# Mutating a minibinder against a YbjN domain-containing protein

The target was a YbjN domain-containing protein from Fusobacteriales: MVKIRKVEEKNLEEVLLENGYLVEKKEGIYFVKFKEFDAKAVMLEEGETLFVQVDLVGVDDLHNDVALYKKLLDLNTEILPVSIAIDSTDKGNQRLVINESLEIENLDENELLKVFDTIDMSFGKIFNLLKEYKK

The starting binder was an 85-residue helical minibinder: QSSSAARLIKRRVFQAAVVASNNKGSDEEVVISALRNIAEIVKSSGDDSDKVLEAIESAVRQIISFGESVDEDELLKILDELVRQ

Backbone model:
């Protein structure tokens, strides 16, 4: 049986700060600075879901070869629980992002930190791959 | 009924925040683009329900909070357009 626990007696900001992630909250949006890279995660609570994204690069700034996207899909199996995705919310500015969402109810520290720790460990590899295809 | 427009507005705000977090360019362009897209969502939906109005108000506060370098005159024009809808 998988036990499901929430972050007890601490809020999201406290958990992240205690683990070395600098956090700023503006109007219900969280901006989280990573330990090793000058990149930020953005989190937004909506309903029972916590959305997490890190912006990587504009799709239009890349050579969009099939080989690139095959490598990105391949890489997604190595960076769980997060994934590299295209966010097309702004059709005029499609973005490659690192993406994850978490259920807030019974969210525990390990689930939250796994997301950030995985991004922190994987960012360099992802960024170096994208650099190979940058226009 | 109105949840579709409100959801789209929130999604656009989130995307704008994500881009702004990594932006080496102009925060002004990110903010203005987001507000214009929100105005388009509101206009195309024709929805003036309380849920959509609350989503607009929240979105405007959120977008302004991360776009501190925005040209005030341009911002006021867009805000006027959003209010009139």
């Amino acid at each position: 049986m998988v036990k499901i626990r929430k972050v007890e007696e601490k809020n999201l900001e406290e958990v992240l700060l205690e683990n070395g992630y600098l956090v700023e909250k503006k109007e219900g949006i969280y901006f989280v600075k990573f330990k090793e890279f000058d990149a930020k995660a953005v989190m937004l609570e909506e309903g029972e879901t916590l959305f997490v994204q890190v912006d990587l690069v504009g799709v239009d700034d890349l050579h969009n070869d099939v080989a690139l996207y095959k490598k990105l899909l391949d890489l997604n199996t190595e960076i769980l629980p997060v994934s590299i995705a295209i966010d097309s919310t702004d059709k005029g500015n499609q973005r490659l992002v690192i993406n994850e969402s978490l259920e807030i109810e019974n969210l525990d520290e390990n689930e939250l930190l796994k997301v950030f720790d995985t991004i922190d460990m994987s960012f360099g590899k992802i960024f170096n791959l994208l650099k190979e295809y940058k226009k | 009924q109105s949840s579709s427009a409100a959801r789209l507005i929130k999604r656009r705000v989130f995307q704008a925040a994500v881009v702004a977090s990594n932006n080496k360019g102009s925060d002004e362009e990110v903010v203005i683009s987001a507000l214009r897209n929100i105005a388009e969502i509101v206009k195309s939906s024709g929805d003036d329900s309380d849920k959509v109005l609350e989503a607009i108000e929240s979105a405007v506060r959120q977008i302004i909070s991360f776009g501190e370098s925005v040209d005030e005159d341009e911002l006021l024009k867009i805000l006027d357009e959003l209010v009139r809808q």

The site comprised several target strands and a neighboring loop. Binder helix 1 laid Phe14 on a largely hydrophobic patch around target Val42, Leu44 and Phe51, while its polar residues reached Asp55 and the loop's Thr89 and Asp90. Helix 3 met target Glu27, Ile29 and Phe31. All structures and binding outcomes here were computed, not measured.

1. V18L sharply decreased predicted affinity relative to the starting binder, the first working design. In helix 1, Val18 had rested against target Val42, Gln53 and Asp55. Leucine traded Val42 for Val54, suggesting that the longer side chain did not fit the same space.

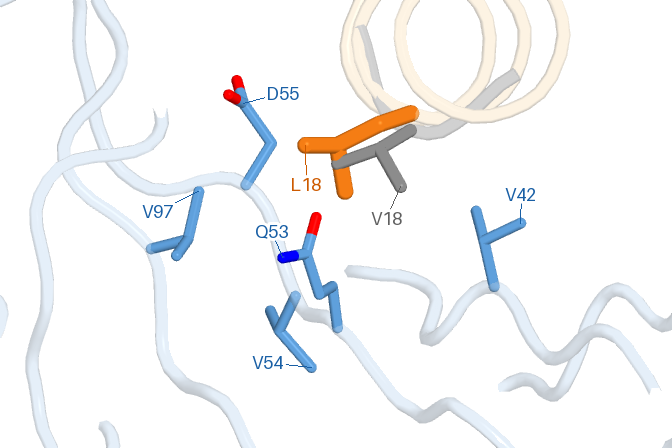
V18L, with the old side chain gray, the new one orange, and target residues including Val42, Gln53 and Asp55 blue. Throughout, dashed lines are the polar contacts of just the one model drawn; the description keeps to bonds found in a majority of the models.

2. K10Y, R61K, Q62L and S65V together were predicted to diminish binding greatly. Binder position 10 stayed peripheral, and Val65 touched target Lys26 instead of Glu27. Helix 3 also lost Arg61's salt bridge to target Glu27 and Gln62's hydrogen bond to that residue's backbone. Losing this polar attachment was a plausible cause, though no mutation was isolated.

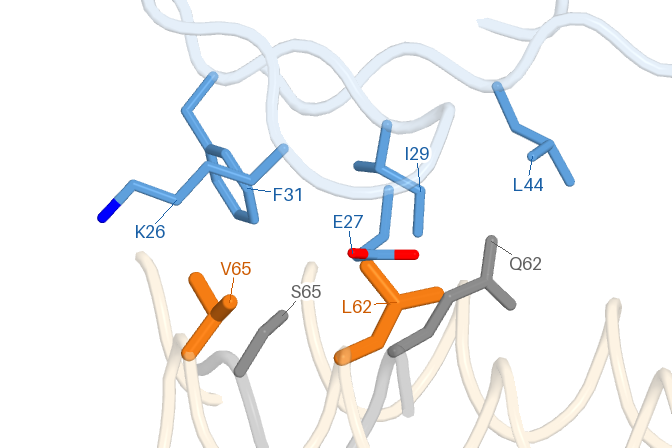
Q62L and S65V near target Lys26, Glu27 and Ile29.

3. S65E caused a large decrease in predicted affinity. Ser65 in helix 3 had lain against target Glu27, so a glutamate there probably brought two negative charges together. The variant could not be placed reliably on the target.

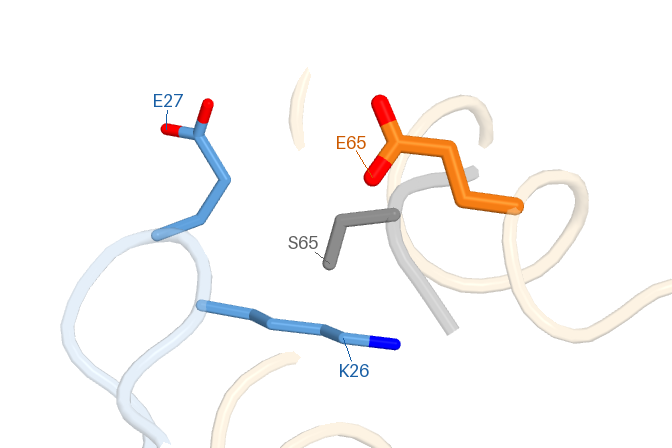
S65E laid onto the working design's pose, beside target Lys26 and Glu27.

4. Q15F left predicted affinity essentially unchanged and was not kept. Gln15 in helix 1 had touched target Thr89, and the ring also reached Asp87, Asp90 and Arg95. Binder Arg12 lost its packing against Asp90, which may have offset the broader contact.

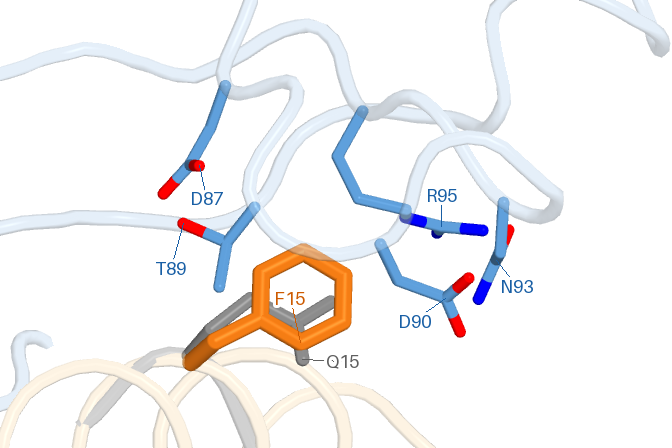
Q15F among target Asp87, Thr89, Asp90 and Arg95.

5. With Q15S, predicted affinity decreased. Serine retained contact with target Thr89 and hydrogen-bonded to Asp87, while binder Arg11 and Ser33 gained hydrogen bonds of their own. These contacts did not explain the loss.

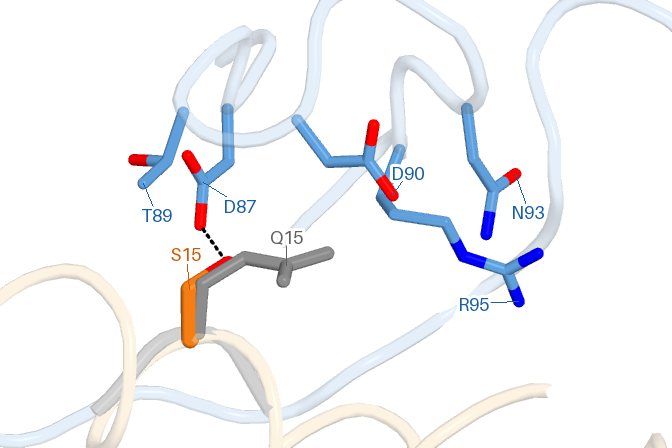
Q15S beside target Asp87 and Thr89.

6. N22I was predicted to diminish binding severely. Asn22 in helix 1 had hydrogen-bonded to target Asp55, which an isoleucine side chain cannot do. No dependable complex emerged, but a branched hydrocarbon probably suited this polar spot poorly.

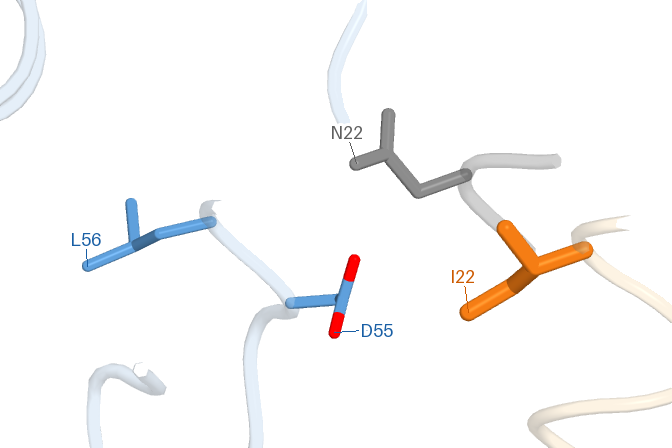
N22I overlaid on the working design's pose, near target Asp55 and Leu56.

7. Combining R11K, R12F, A17V and N37F decreased predicted affinity steeply. The two binder arginines had held the target's Thr89–Asp90 loop, with Asn37 of helix 2 nearby, and Ala17 had fitted against target Ile29 and Phe31. Aromatic rings by an acidic loop or extra bulk at position 17 might have been responsible, but the binding geometry was too uncertain to tell.

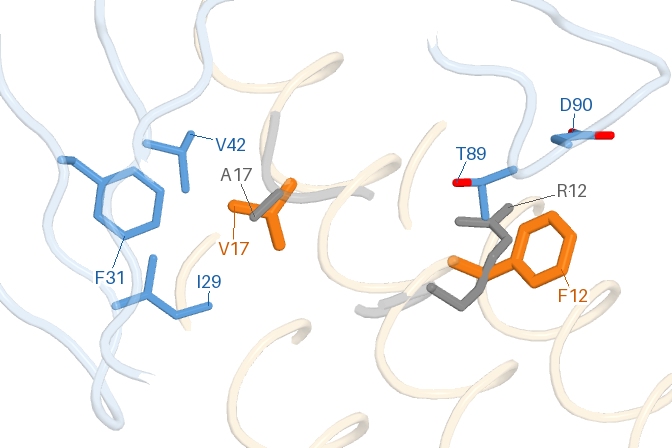
A17V and R12F with target Ile29, Phe31, Thr89 and Asp90.

8. F14K, Q15N, A17G and N37Q produced a large drop in predicted affinity. Binder Phe14 had spanned target Val42, Met43, Leu44, Phe51, Val52 and Gln53. Burying lysine's charge there was the likeliest problem, although the accompanying mutations and the lack of a trustworthy structure left this unproven.

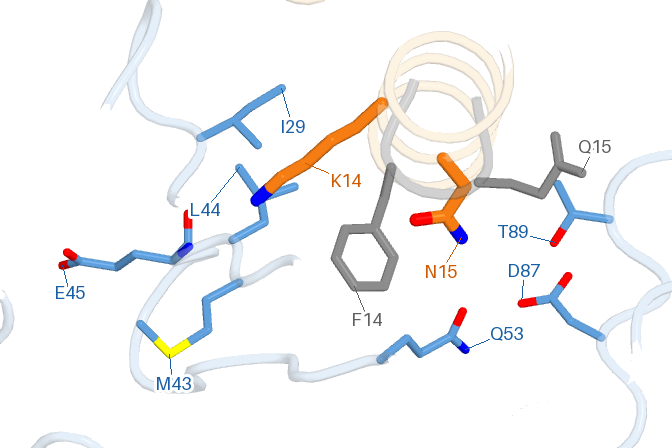
F14K and Q15N superimposed on the working design's pose, with target Met43, Leu44, Gln53 and Thr89.

9. R11M, R12Q, A17Q and N22S were together predicted to diminish binding. Met11 only grazed the target, and Gln12 exchanged the salt bridge with target Asp90 for a hydrogen bond to Thr89's backbone. Gln17 kept target Phe31 but lost Ile29, while Ser22 preserved the bond to Asp55. New polar contacts, including a salt bridge from binder Lys10 to target Glu46, apparently did not compensate.

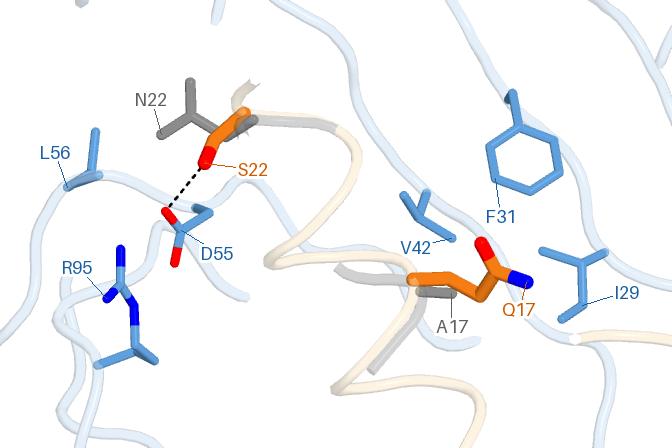
A17Q and N22S near target Ile29, Phe31 and Asp55.

10. R61Y greatly decreased predicted affinity. Tyrosine could not reproduce the salt bridge from binder Arg61 to target Glu27, and the variant's placement became uncertain. As in design 2, the loss suggested that this charge pair helped anchor helix 3.

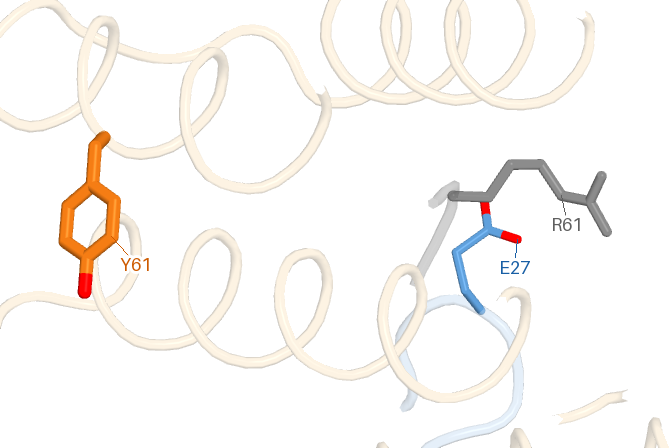
R61Y laid onto the working design's pose, opposite target Glu27.

11. V18G was predicted to boost binding, and this variant became the working design. Glycine gave up most of valine's contact, but binder Val19, Ser21 and Asn22 now met target Asp55, Lys40 and Ala39, respectively. Removing the side chain probably let helix 1 settle more favorably against the strands, even though Asn22 lost its bond to Asp55. That reading also fitted leucine's poor showing.

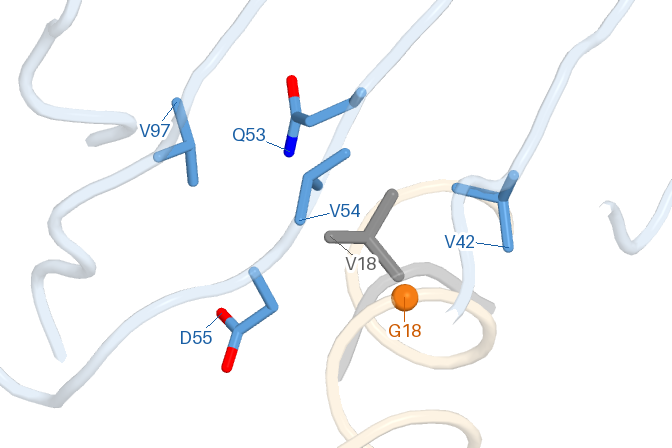
V18G facing target Val42, Gln53 and Asp55.

12. Adding Q15H to the Gly18 design decreased predicted affinity. Histidine kept target Thr89, reached Arg95 and, like serine, hydrogen-bonded to Asp87. Binder Asn22 returned to target Asp55, losing Ala39 and a hydrogen bond to the Lys40 backbone, so the mutation may have partly undone the helix's new seating.

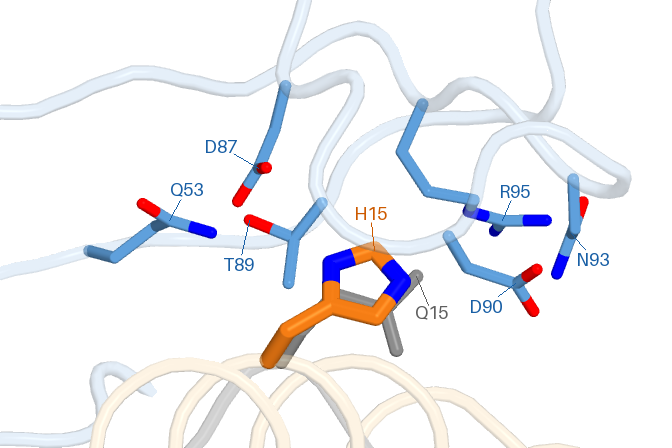
Q15H among target Asp87, Thr89 and Arg95.

13. S33L was predicted to diminish binding. Ser33 in helix 2 had just brushed target Asp90, whereas leucine leaned on Asn93. A larger, nonpolar side chain was perhaps a poor partner for this polar loop.

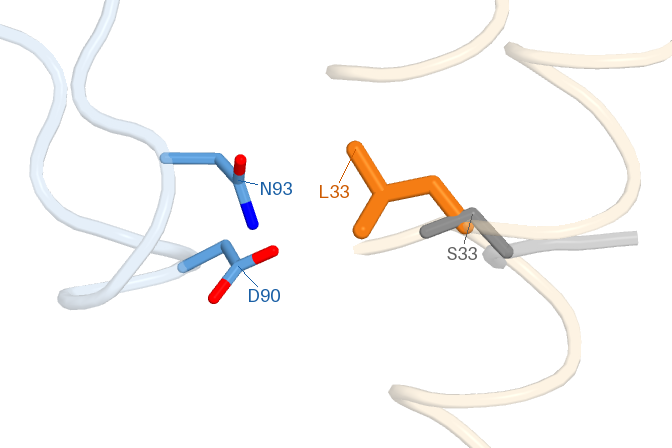
S33L beside target Asp90 and Asn93.

14. With R11L, G18E, V19L and Q62M, predicted affinity decreased drastically. No reliable complex was obtained. Glu18 would have put bulk and negative charge near target Asp55, and Met62 could not supply glutamine's hydrogen bond to the Glu27 backbone. Either could have contributed, as could the two leucines.

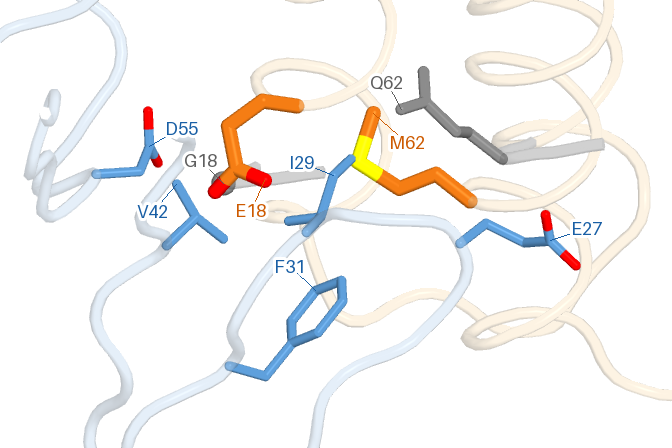
Q62M and G18E overlaid on the working design's pose, with target Glu27, Ile29, Val42 and Asp55.

15. K10Y, F14M, Q15M and R61Q were predicted to diminish binding substantially. The set removed both the aromatic ring on the target's hydrophobic patch and the charge facing its Glu27. Both losses were plausible causes, but the new contacts could not be established.

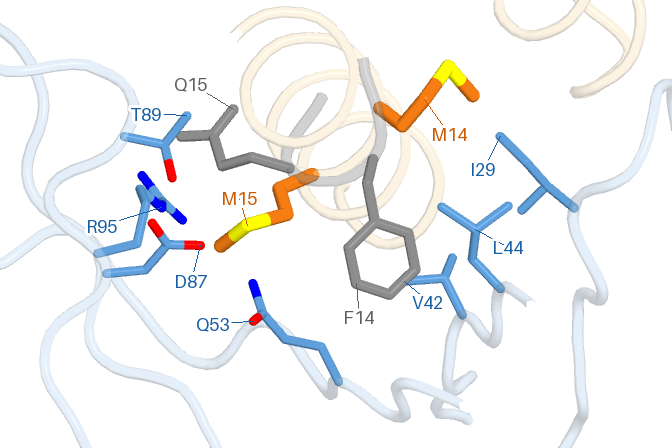
F14M and Q15M superimposed on the working design's pose, near target Val42, Leu44, Gln53 and Thr89.

16. R12T made no appreciable difference to predicted affinity, so the working design stood. Threonine lost the salt bridge to target Asp90 and scarcely reached Thr89, while binder Gln15 and Asn37 picked up contacts with target Arg95 and Asp90, respectively. This helix 1 salt bridge therefore seemed dispensable.

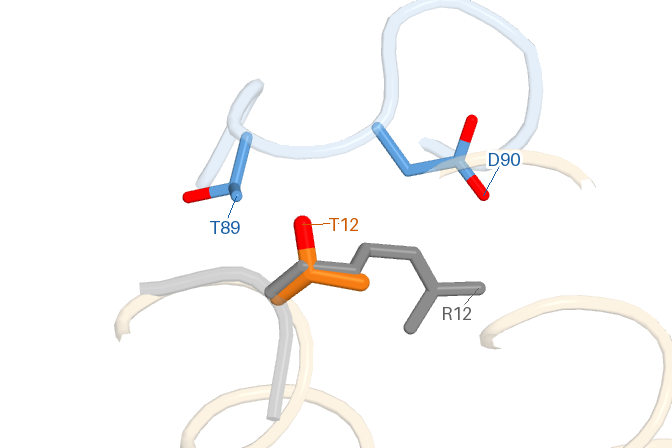
R12T next to target Thr89 and Asp90.

17. R12T, V19A, E29A and V83L together increased predicted affinity, and all were kept. Ala19 retained target Arg95 but released Asp55, and binder Gln15 gained hydrogen bonds to the backbone of target Asp87, Asp90 and Asn93. Smaller neighbors may have given that glutamine better access to the loop. Binder positions 29 (helix 2) and 83 (helix 4) had no consistent target contact. R12T alone had been neutral, and no single mutation could be credited.

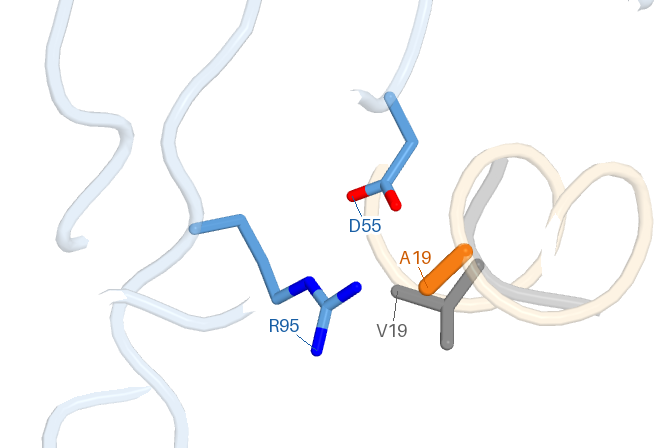
V19A near target Asp55 and Arg95.

Design 17 was the best overall, carrying R12T, V18G, V19A, E29A and V83L, with a confidently modelled interface and far higher predicted affinity than the start: QSSSAARLIKRTVFQAAGAASNNKGSDEAVVISALRNIAEIVKSSGDDSDKVLEAIESAVRQIISFGESVDEDELLKILDELLRQ

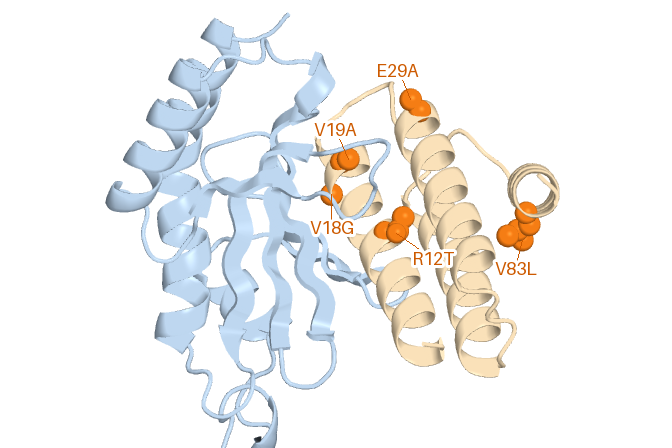
The final complex, with the target pale blue, the binder pale orange and side chains that differ from the start as orange spheres.

The predictions favored a binder with aromatic Phe14 on the target's hydrophobic patch, and Ala17 and Phe66 against target Phe31. On helix 3, they favored Arg61 pairing with target Glu27 and Gln62 bonding to its backbone, although of these residues only Arg61 was mutated alone. Along helix 1, they favored glycine at 18 and, as part of a combination, smaller residues at 12 and 19, with the amides of Gln15 and Asn22 bonding to the target's backbone.

They disfavored bulk at binder position 18, branched hydrophobic residues at 22 and 33, an acid at 65, and serine or histidine at 15. Extra contact at one position was a poor guide to predicted affinity, which seemed to depend more on how the whole of helix 1 sat against the target.